The target was a cadherin domain of human cadherin EGF LAG seven-pass G-type receptor 3.

Target sequence: VSTPFQVSVLENAPLGHSVIHIQAVDADHGENARLEYSLTGVAPDTPFVINSATGWVSVSGPLDRESVEHYFFGVEARDHGSPPLSASASVTVTVLDVNDNRPEF

Starting antibody Fv, with each chain numbered sequentially: VH: EVQLVESGGGLVQPGGSLRLSCAASGFTPDFYFMHWVRQAPGKGLEWVGLINSLNLKTIYDPKFQDRATISADNSKNTAYLQMNSLRAEDTAVYYCARQEGPYIQYWGQGTLVTVSS VL: DIQMTQSPSSLSASVGDRVTITCRASRDIYDYLNWYQQKPGKAPKVLIYYASRLLEGVPSRFSGSGSGTDYTLTISSLQPEDFATYYCLQISNKPLTFGQGTKVEIK

In silico complex, binder last:
């Protein structure tokens, strides 16, 4: 069981931006076990998706820090066994303001 | 082997319409954006718009907003571009292009639309 | 709209030459810039994303650099297969905008 993942993303992140890579291991089926990843606990308009094959979480819609500063959701990894087995993790995404990195005197 | 194939190009009169299809095959069933990008003969690439495969929401370059419609039918693995009120400057090769991560990776070979009387 | 200005519009070079192509954005694009290669009659092919990250399978003679508004694609030793047109694409803000392209020709 993983601890909750915490990650930040800038509010100007473009569509398709890679947020975090969630990887689970199916020790019972070895290295080549096929896992299917999905998001859980998300609202229909949540601006994140997960690639079902790779476990990459990406930005799927615009981020608006004024509306939502933090997103909370789960990730489920499910094998194709008989019966299917699954594991879950929690993710918190914090939306950050764009920084000004200009040099100071 | 993954593949995108555009179809529906050809000769169209000014004021007419185009309806292009982009058939996808070989991809795993995952989230993507489908983009439409065009290129007038001898000219550079121009972005038209995109569709989100999950919620079917679209974003367009404002110059096309009033006359372009991008849609998708996920049961057929096909995206579409409809453009109306065509002009000579719409003559171009039209590409569909698929983005699954932080860059647009997969492109079709394009379909030529010629707008001429 | 973010305007992308590529320079030069074209260049002539010999095999083995070092080639530098620049893109300037009209405002900060936060390294959200990709580089594409297009050969005549073919669709574009992505080489670099996030300004500097090479895709797997792209030869190491290609590199990207820059930040803010100024970005550069470098080919360290031009090969015969590198004669093509190169485009930058900003993905920072809609609408997505390409540079006008740089044609690299045989000298």

All structures and binding effects were computed estimates, and none was tested experimentally.

The first variant carried light Y50F in CDR-L2. Light Tyr50 had packed against target His17 and hydrogen-bonded to both that residue and the Ser18 backbone. Relative to the reference (the best design so far, here the starting one), the replacement was predicted to give a probably poorer binder. Phenylalanine kept no steady target contact, suggesting that the tyrosine hydroxyl helped hold the ring in place.

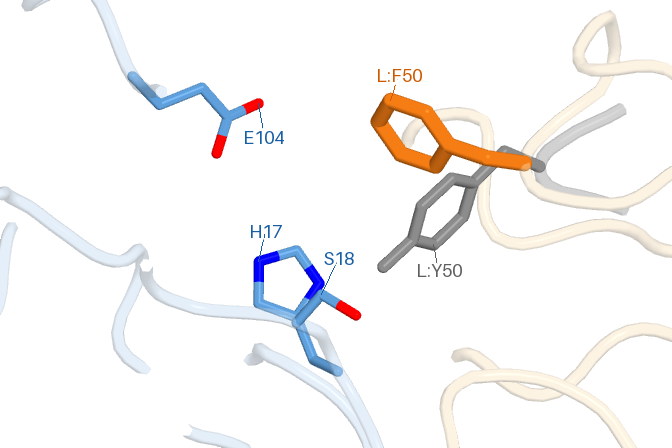
Light Y50F near target His17 and Ser18, with the old side chain in gray, the new one in orange and target residues in blue. The close-ups each come from a single predicted structure, whose polar contacts are dashed; the text goes by what most predictions agree on, which may be fewer bonds.

Light S92D replaced a CDR-L3 serine that only grazed target Asn12. The computed binding outlook was strongly negative. No reliable pose was obtained, so new contacts could not be assigned. A larger, charged side chain may have been difficult to accommodate beside this target loop.

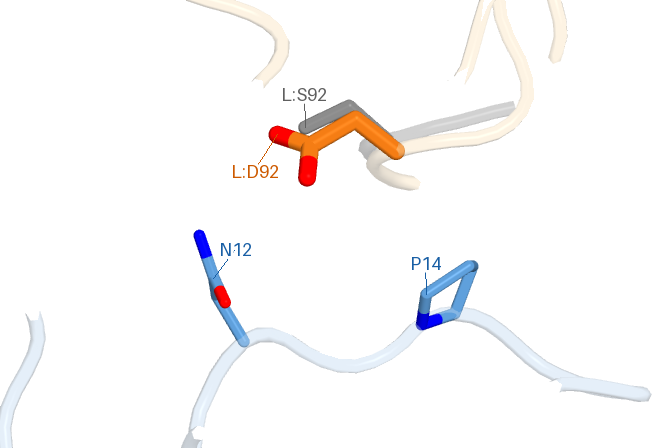
Light S92D, superposed on the reference pose, with target Asn12 and Pro14.

In heavy F31L + N52L + G101A with light Y50W, all the replaced residues lay against the target. Heavy Phe31 had packed on Val49 and Ser60, heavy Asn52 had hydrogen-bonded to the Ser60 backbone, heavy Gly101 had brushed Gly16, and light Tyr50 had engaged His17 and Ser18. On this prediction, binding would be much weaker. The complex could not be modeled with confidence. Losing an aromatic ring, an amide and a hydroxyl together was a plausible cause, but their effects could not be separated.

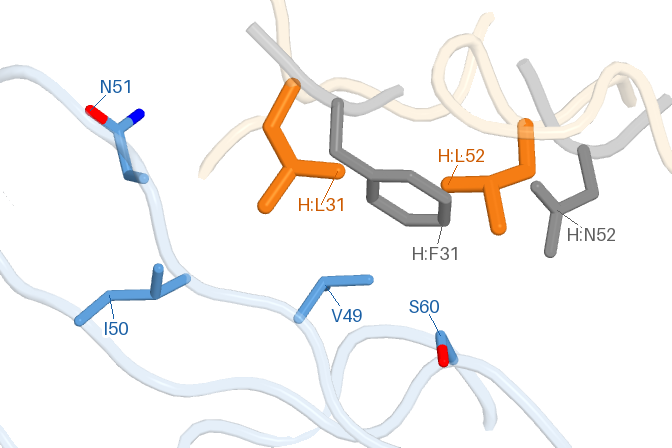
Heavy F31L + N52L with target Val49, Asn51 and Ser60.

Heavy P29M + D30E was combined with light Y30H + I91T. Heavy Pro29 had no steady contact, while heavy Asp30 hydrogen-bonded to the side chain and backbone of target Ser52. Light Tyr30 packed on Asn12 and Val98, and light Ile91 on Pro14. Predicted affinity fell sharply, and the pose became uncertain. Altered CDR-H1 geometry or reduced nonpolar cover of Pro14 may have contributed, although no replacement could be singled out.

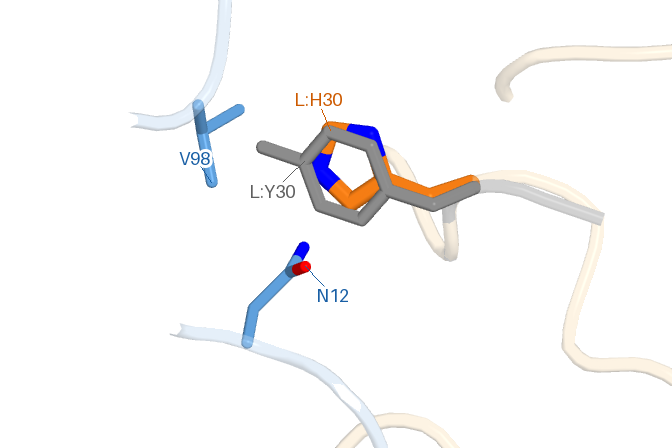
Light Y30H, superposed on the reference pose, with target Asn12 and Val98.

Heavy D30L replaced the same CDR-H1 aspartate, the partner of target Ser52, on its own. The model made this variant a much poorer binder than the reference and gave no dependable pose. Leucine cannot hydrogen-bond through its side chain and may have been ill suited to these polar surroundings.

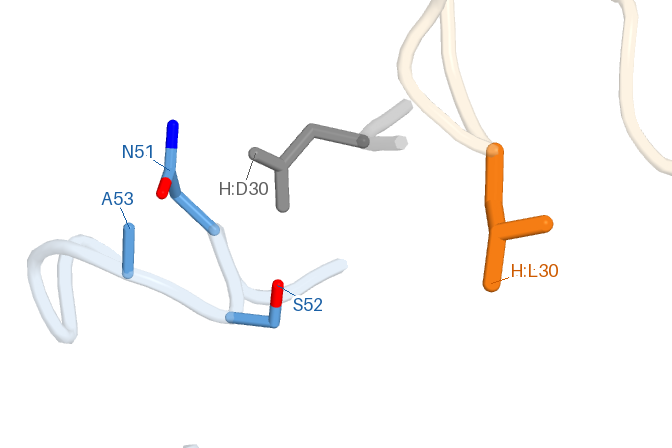
Heavy D30L with target Asn51, Ser52 and Ala53.

Light D31T changed a CDR-L1 aspartate with no steady target contact. The predicted outlook for binding was positive, and the variant became the reference. Threonine likewise stayed clear of the target. Light Tyr50 gained packing on Pro14 but lost its bond to Ser18, and light Tyr30 no longer packed on Asn12. These shifts did not clearly explain the gain, though removing a negative charge near an acidic target may have helped.

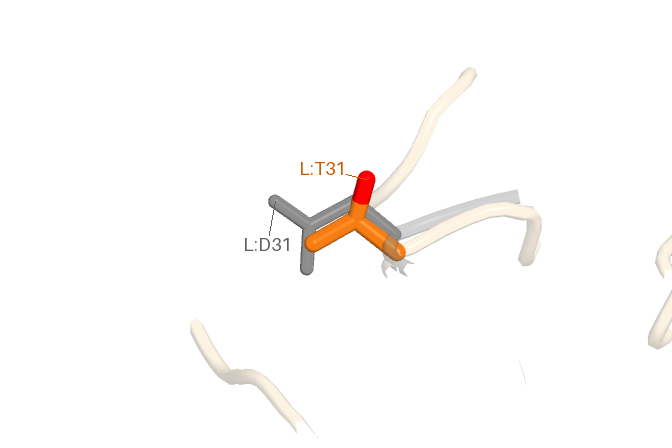
Light D31T, with no target residue close enough to be drawn.

Heavy D30H + F31L + L54Y was then paired with light Y32I. In the reference, heavy Asp30 contacted target Asn51 and Ser52, heavy Phe31 packed on Val49 and Ser60, and heavy Leu54 lightly touched Val49. Light Tyr32 rested on Asn12 and Pro14. By this calculation, binding would be far weaker. No credible pose emerged. Exchanging flat rings for branched side chains in both chains may have undermined the fit, but the replacements were not tested separately.

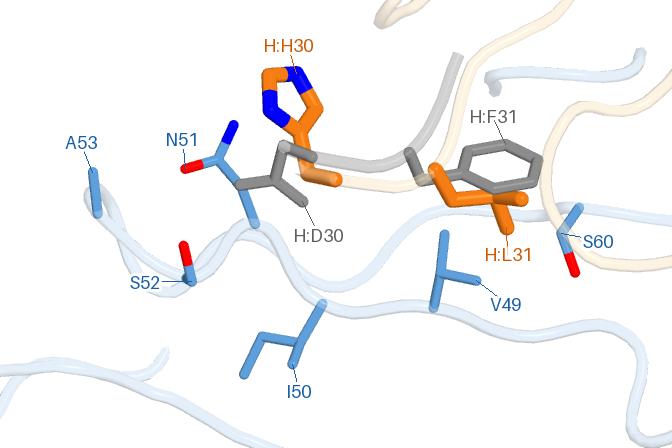
Heavy D30H + F31L, superposed on the reference pose, with target Val49, Asn51, Ser52 and Ser60.

Light Y30H was examined alone, replacing a CDR-L1 tyrosine that now packed only on target Val98. Modeled affinity decreased against the reference. Histidine kept that contact, added packing on Leu10 and hydrogen-bonded to Asn12, but heavy Asp30 lost its bonds to Ser52. In this background, the local gains apparently did not offset the loss elsewhere.

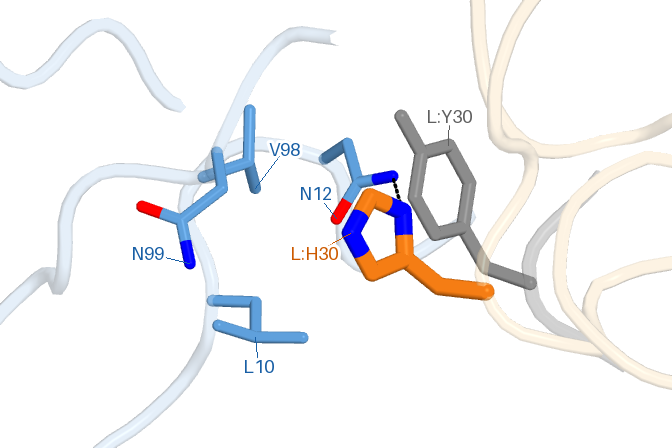
Light Y30H with target Leu10, Asn12, Val98 and Asn99.

Heavy G101S added a side chain to the CDR-H3 glycine that skimmed target Gly16. The replacement was predicted to make the Fv a poorer binder. Serine touched Gly16 just as lightly, so the contacts offered no explanation.

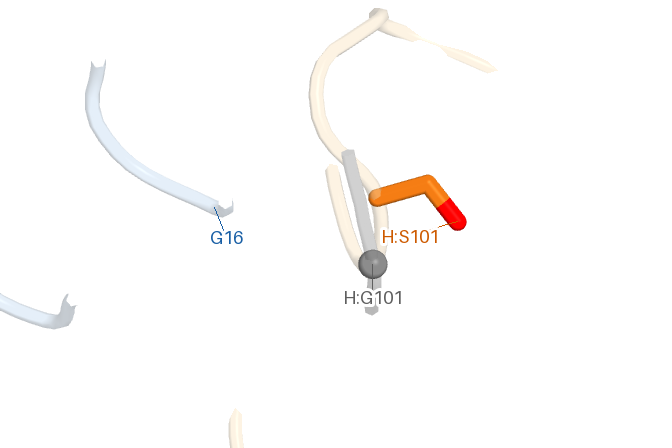
Heavy G101S with target Gly16.

Heavy L50V + G101E was introduced with light Y30H + K94R. Heavy Leu50 and Gly101 had made only marginal contact with target Leu15 and Gly16, respectively. Light Tyr30 packed on Val98, and light Lys94 had no steady partner. The computed outlook was favorable, and this variant became the reference, retaining light D31T.

Light His30 packed on Val98 and hydrogen-bonded to Asn12 and the Val98 backbone, while light Arg94 packed on Pro62. Heavy Val50 and Glu101 remained marginal contacts. Elsewhere, heavy Ile59 met Pro62, heavy Pro102 met Gly16, and light Ser92 bonded to Asn12. Heavy Asp30 again lost its bonds to Ser52, which were therefore dispensable in this setting. Broader contact with the target loops may have compensated. No single replacement could be credited, particularly as light Y30H alone had been unfavorable.

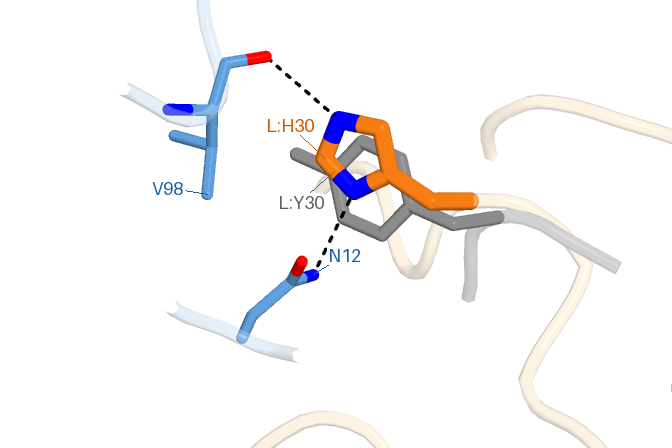
Light Y30H with target Asn12 and Val98.

The next variant combined heavy F31P + F33S with light Y50G + S92T. Heavy Phe31 had packed on target Val49 and Ser60, and heavy Phe33 on Leu15 and Ser60. Light Tyr50 had covered Pro14 and His17 and bonded to the latter, while light Ser92 bonded to Asn12. On this prediction, binding would weaken greatly. The model did not settle on a pose. Removing the aromatic side chains together probably stripped away much of the packing surface, although individual effects were unresolved.

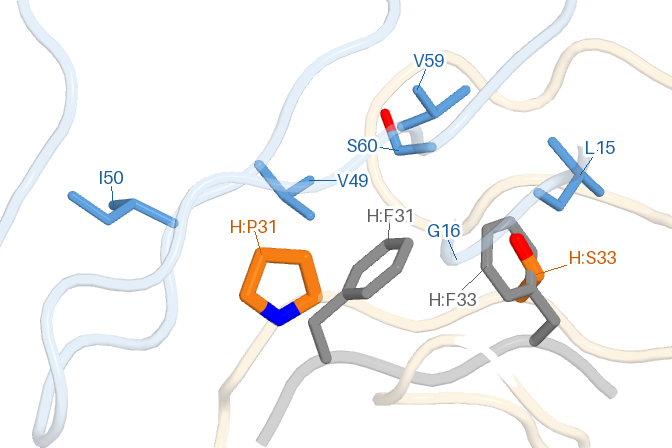
Heavy F31P + F33S with target Leu15, Val49, Val59 and Ser60.

Heavy F33W enlarged the CDR-H1 ring that packed on target Leu15 and Ser60. Relative to the reference, predicted affinity declined. Tryptophan retained both contacts and added a hydrogen bond to the Ser60 backbone. The contacts thus did not account for the decline, though the bulkier indole may have fitted less comfortably.

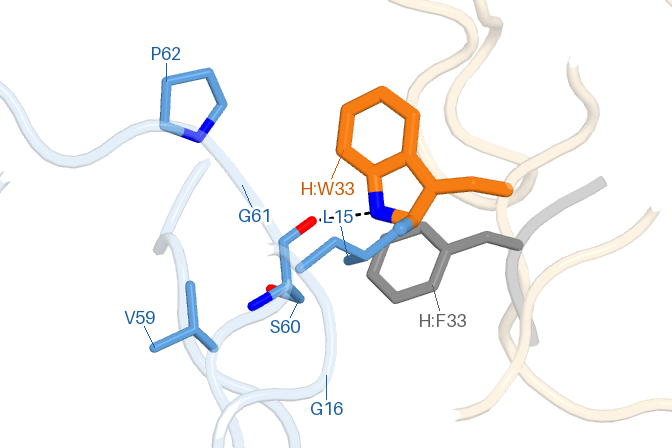
Heavy F33W with target Leu15, Ser60, Gly61 and Pro62.

Heavy F33V placed a smaller side chain at the same position, against target Leu15 and Ser60. It was expected to make the Fv a far poorer binder, and no trustworthy pose was found. Valine was probably too short to span these residues. Together with the tryptophan result, this suggested that size and shape mattered here, beyond hydrophobicity alone.

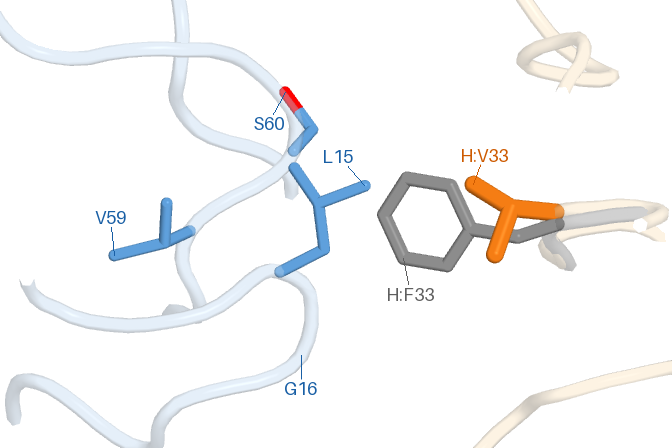
Heavy F33V, superposed on the reference pose, with target Leu15 and Ser60.

Light Y32G removed the CDR-L1 ring lying across target Asn12, Ala13 and Pro14. The modeled binding outlook was markedly negative, and the binder could not be placed reliably. Glycine offered nothing to replace the ring's packing on this loop and may also have loosened CDR-L1.

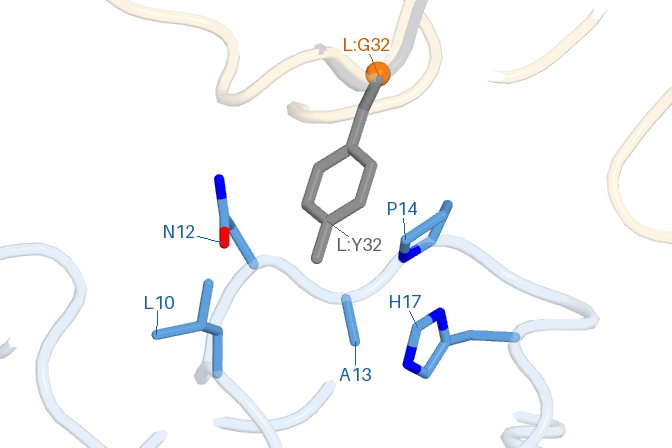
Light Y32G, superposed on the reference pose, with target Asn12, Ala13 and Pro14.

Light L96Q changed a CDR-L3 leucine that lacked steady target contact. According to the prediction, binding would be stronger, and the variant became the reference. Glutamine made no steady contact either. However, light Asn93 gained hydrogen bonds to the backbones of target Glu11 and Ala13 and packed on Leu15, while light Ser92 lost its bond to Asn12 and light Arg94 its packing on Pro62. The replacement probably acted indirectly, by changing how CDR-L3 sat against the target.

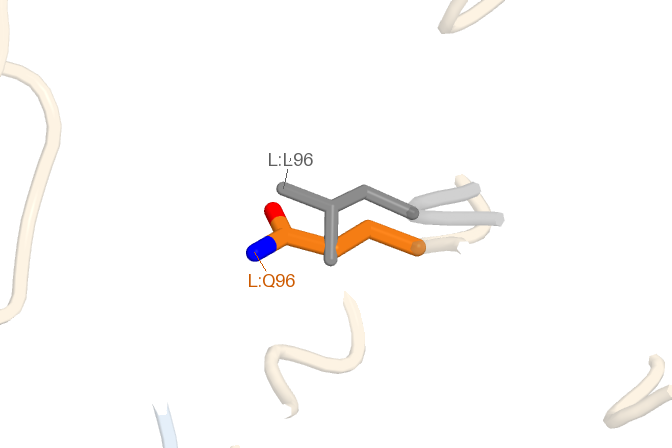
Light L96Q, with no target residue close enough to be drawn.

This variant was the best overall. It carried heavy L50V + G101E and light Y30H + D31T + K94R + L96Q, had a confidently modeled interface, and was predicted to bind far better than the starting design.

Final sequence: VH: EVQLVESGGGLVQPGGSLRLSCAASGFTPDFYFMHWVRQAPGKGLEWVGVINSLNLKTIYDPKFQDRATISADNSKNTAYLQMNSLRAEDTAVYYCARQEEPYIQYWGQGTLVTVSS VL: DIQMTQSPSSLSASVGDRVTITCRASRDIHTYLNWYQQKPGKAPKVLIYYASRLLEGVPSRFSGSGSGTDYTLTISSLQPEDFATYYCLQISNRPQTFGQGTKVEIK

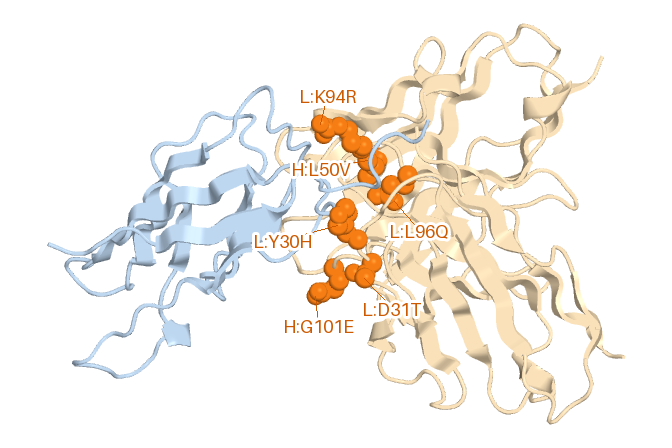
The final complex, with the target in pale blue, the binder in pale orange and side chains that differ from the start as orange spheres.

Overall, the predictions favored aromatic packing and backbone hydrogen bonds along the target's Glu11–His17 and Ser60–Leu63 loops. In the heavy chain, they favored phenylalanine at position 33, against Leu15 and Ser60, and retained another at position 31, against Val49 and Ser60. Heavy Asn52 and Gln99 supplied amides for the backbones of Ser60 and Leu15, respectively, and Ile59 gave nonpolar cover to Pro62.

In the light chain, the predictions favored tyrosine at position 32, over Leu10 and Asn12–Pro14, and at position 50, over Pro14 and His17, with the nonpolar Ile91 also on Pro14. Light Asn93 bonded to the backbones of Glu11, Ala13 and Leu63, and Arg94 to that of Leu63. Histidine at light position 30 engaged Leu10, Asn12 and Val98, but was favored only in combination. Threonine at light position 31 and glutamine at 96 helped without steady contact of their own.

The predictions argued against shrinking heavy Phe33 or light Tyr32, enlarging heavy Phe33, and probably removing the light Tyr50 hydroxyl. They also disfavored leucine at heavy position 30, serine at heavy 101 and aspartate at light 92. An added hydrogen bond did not by itself ensure stronger predicted binding.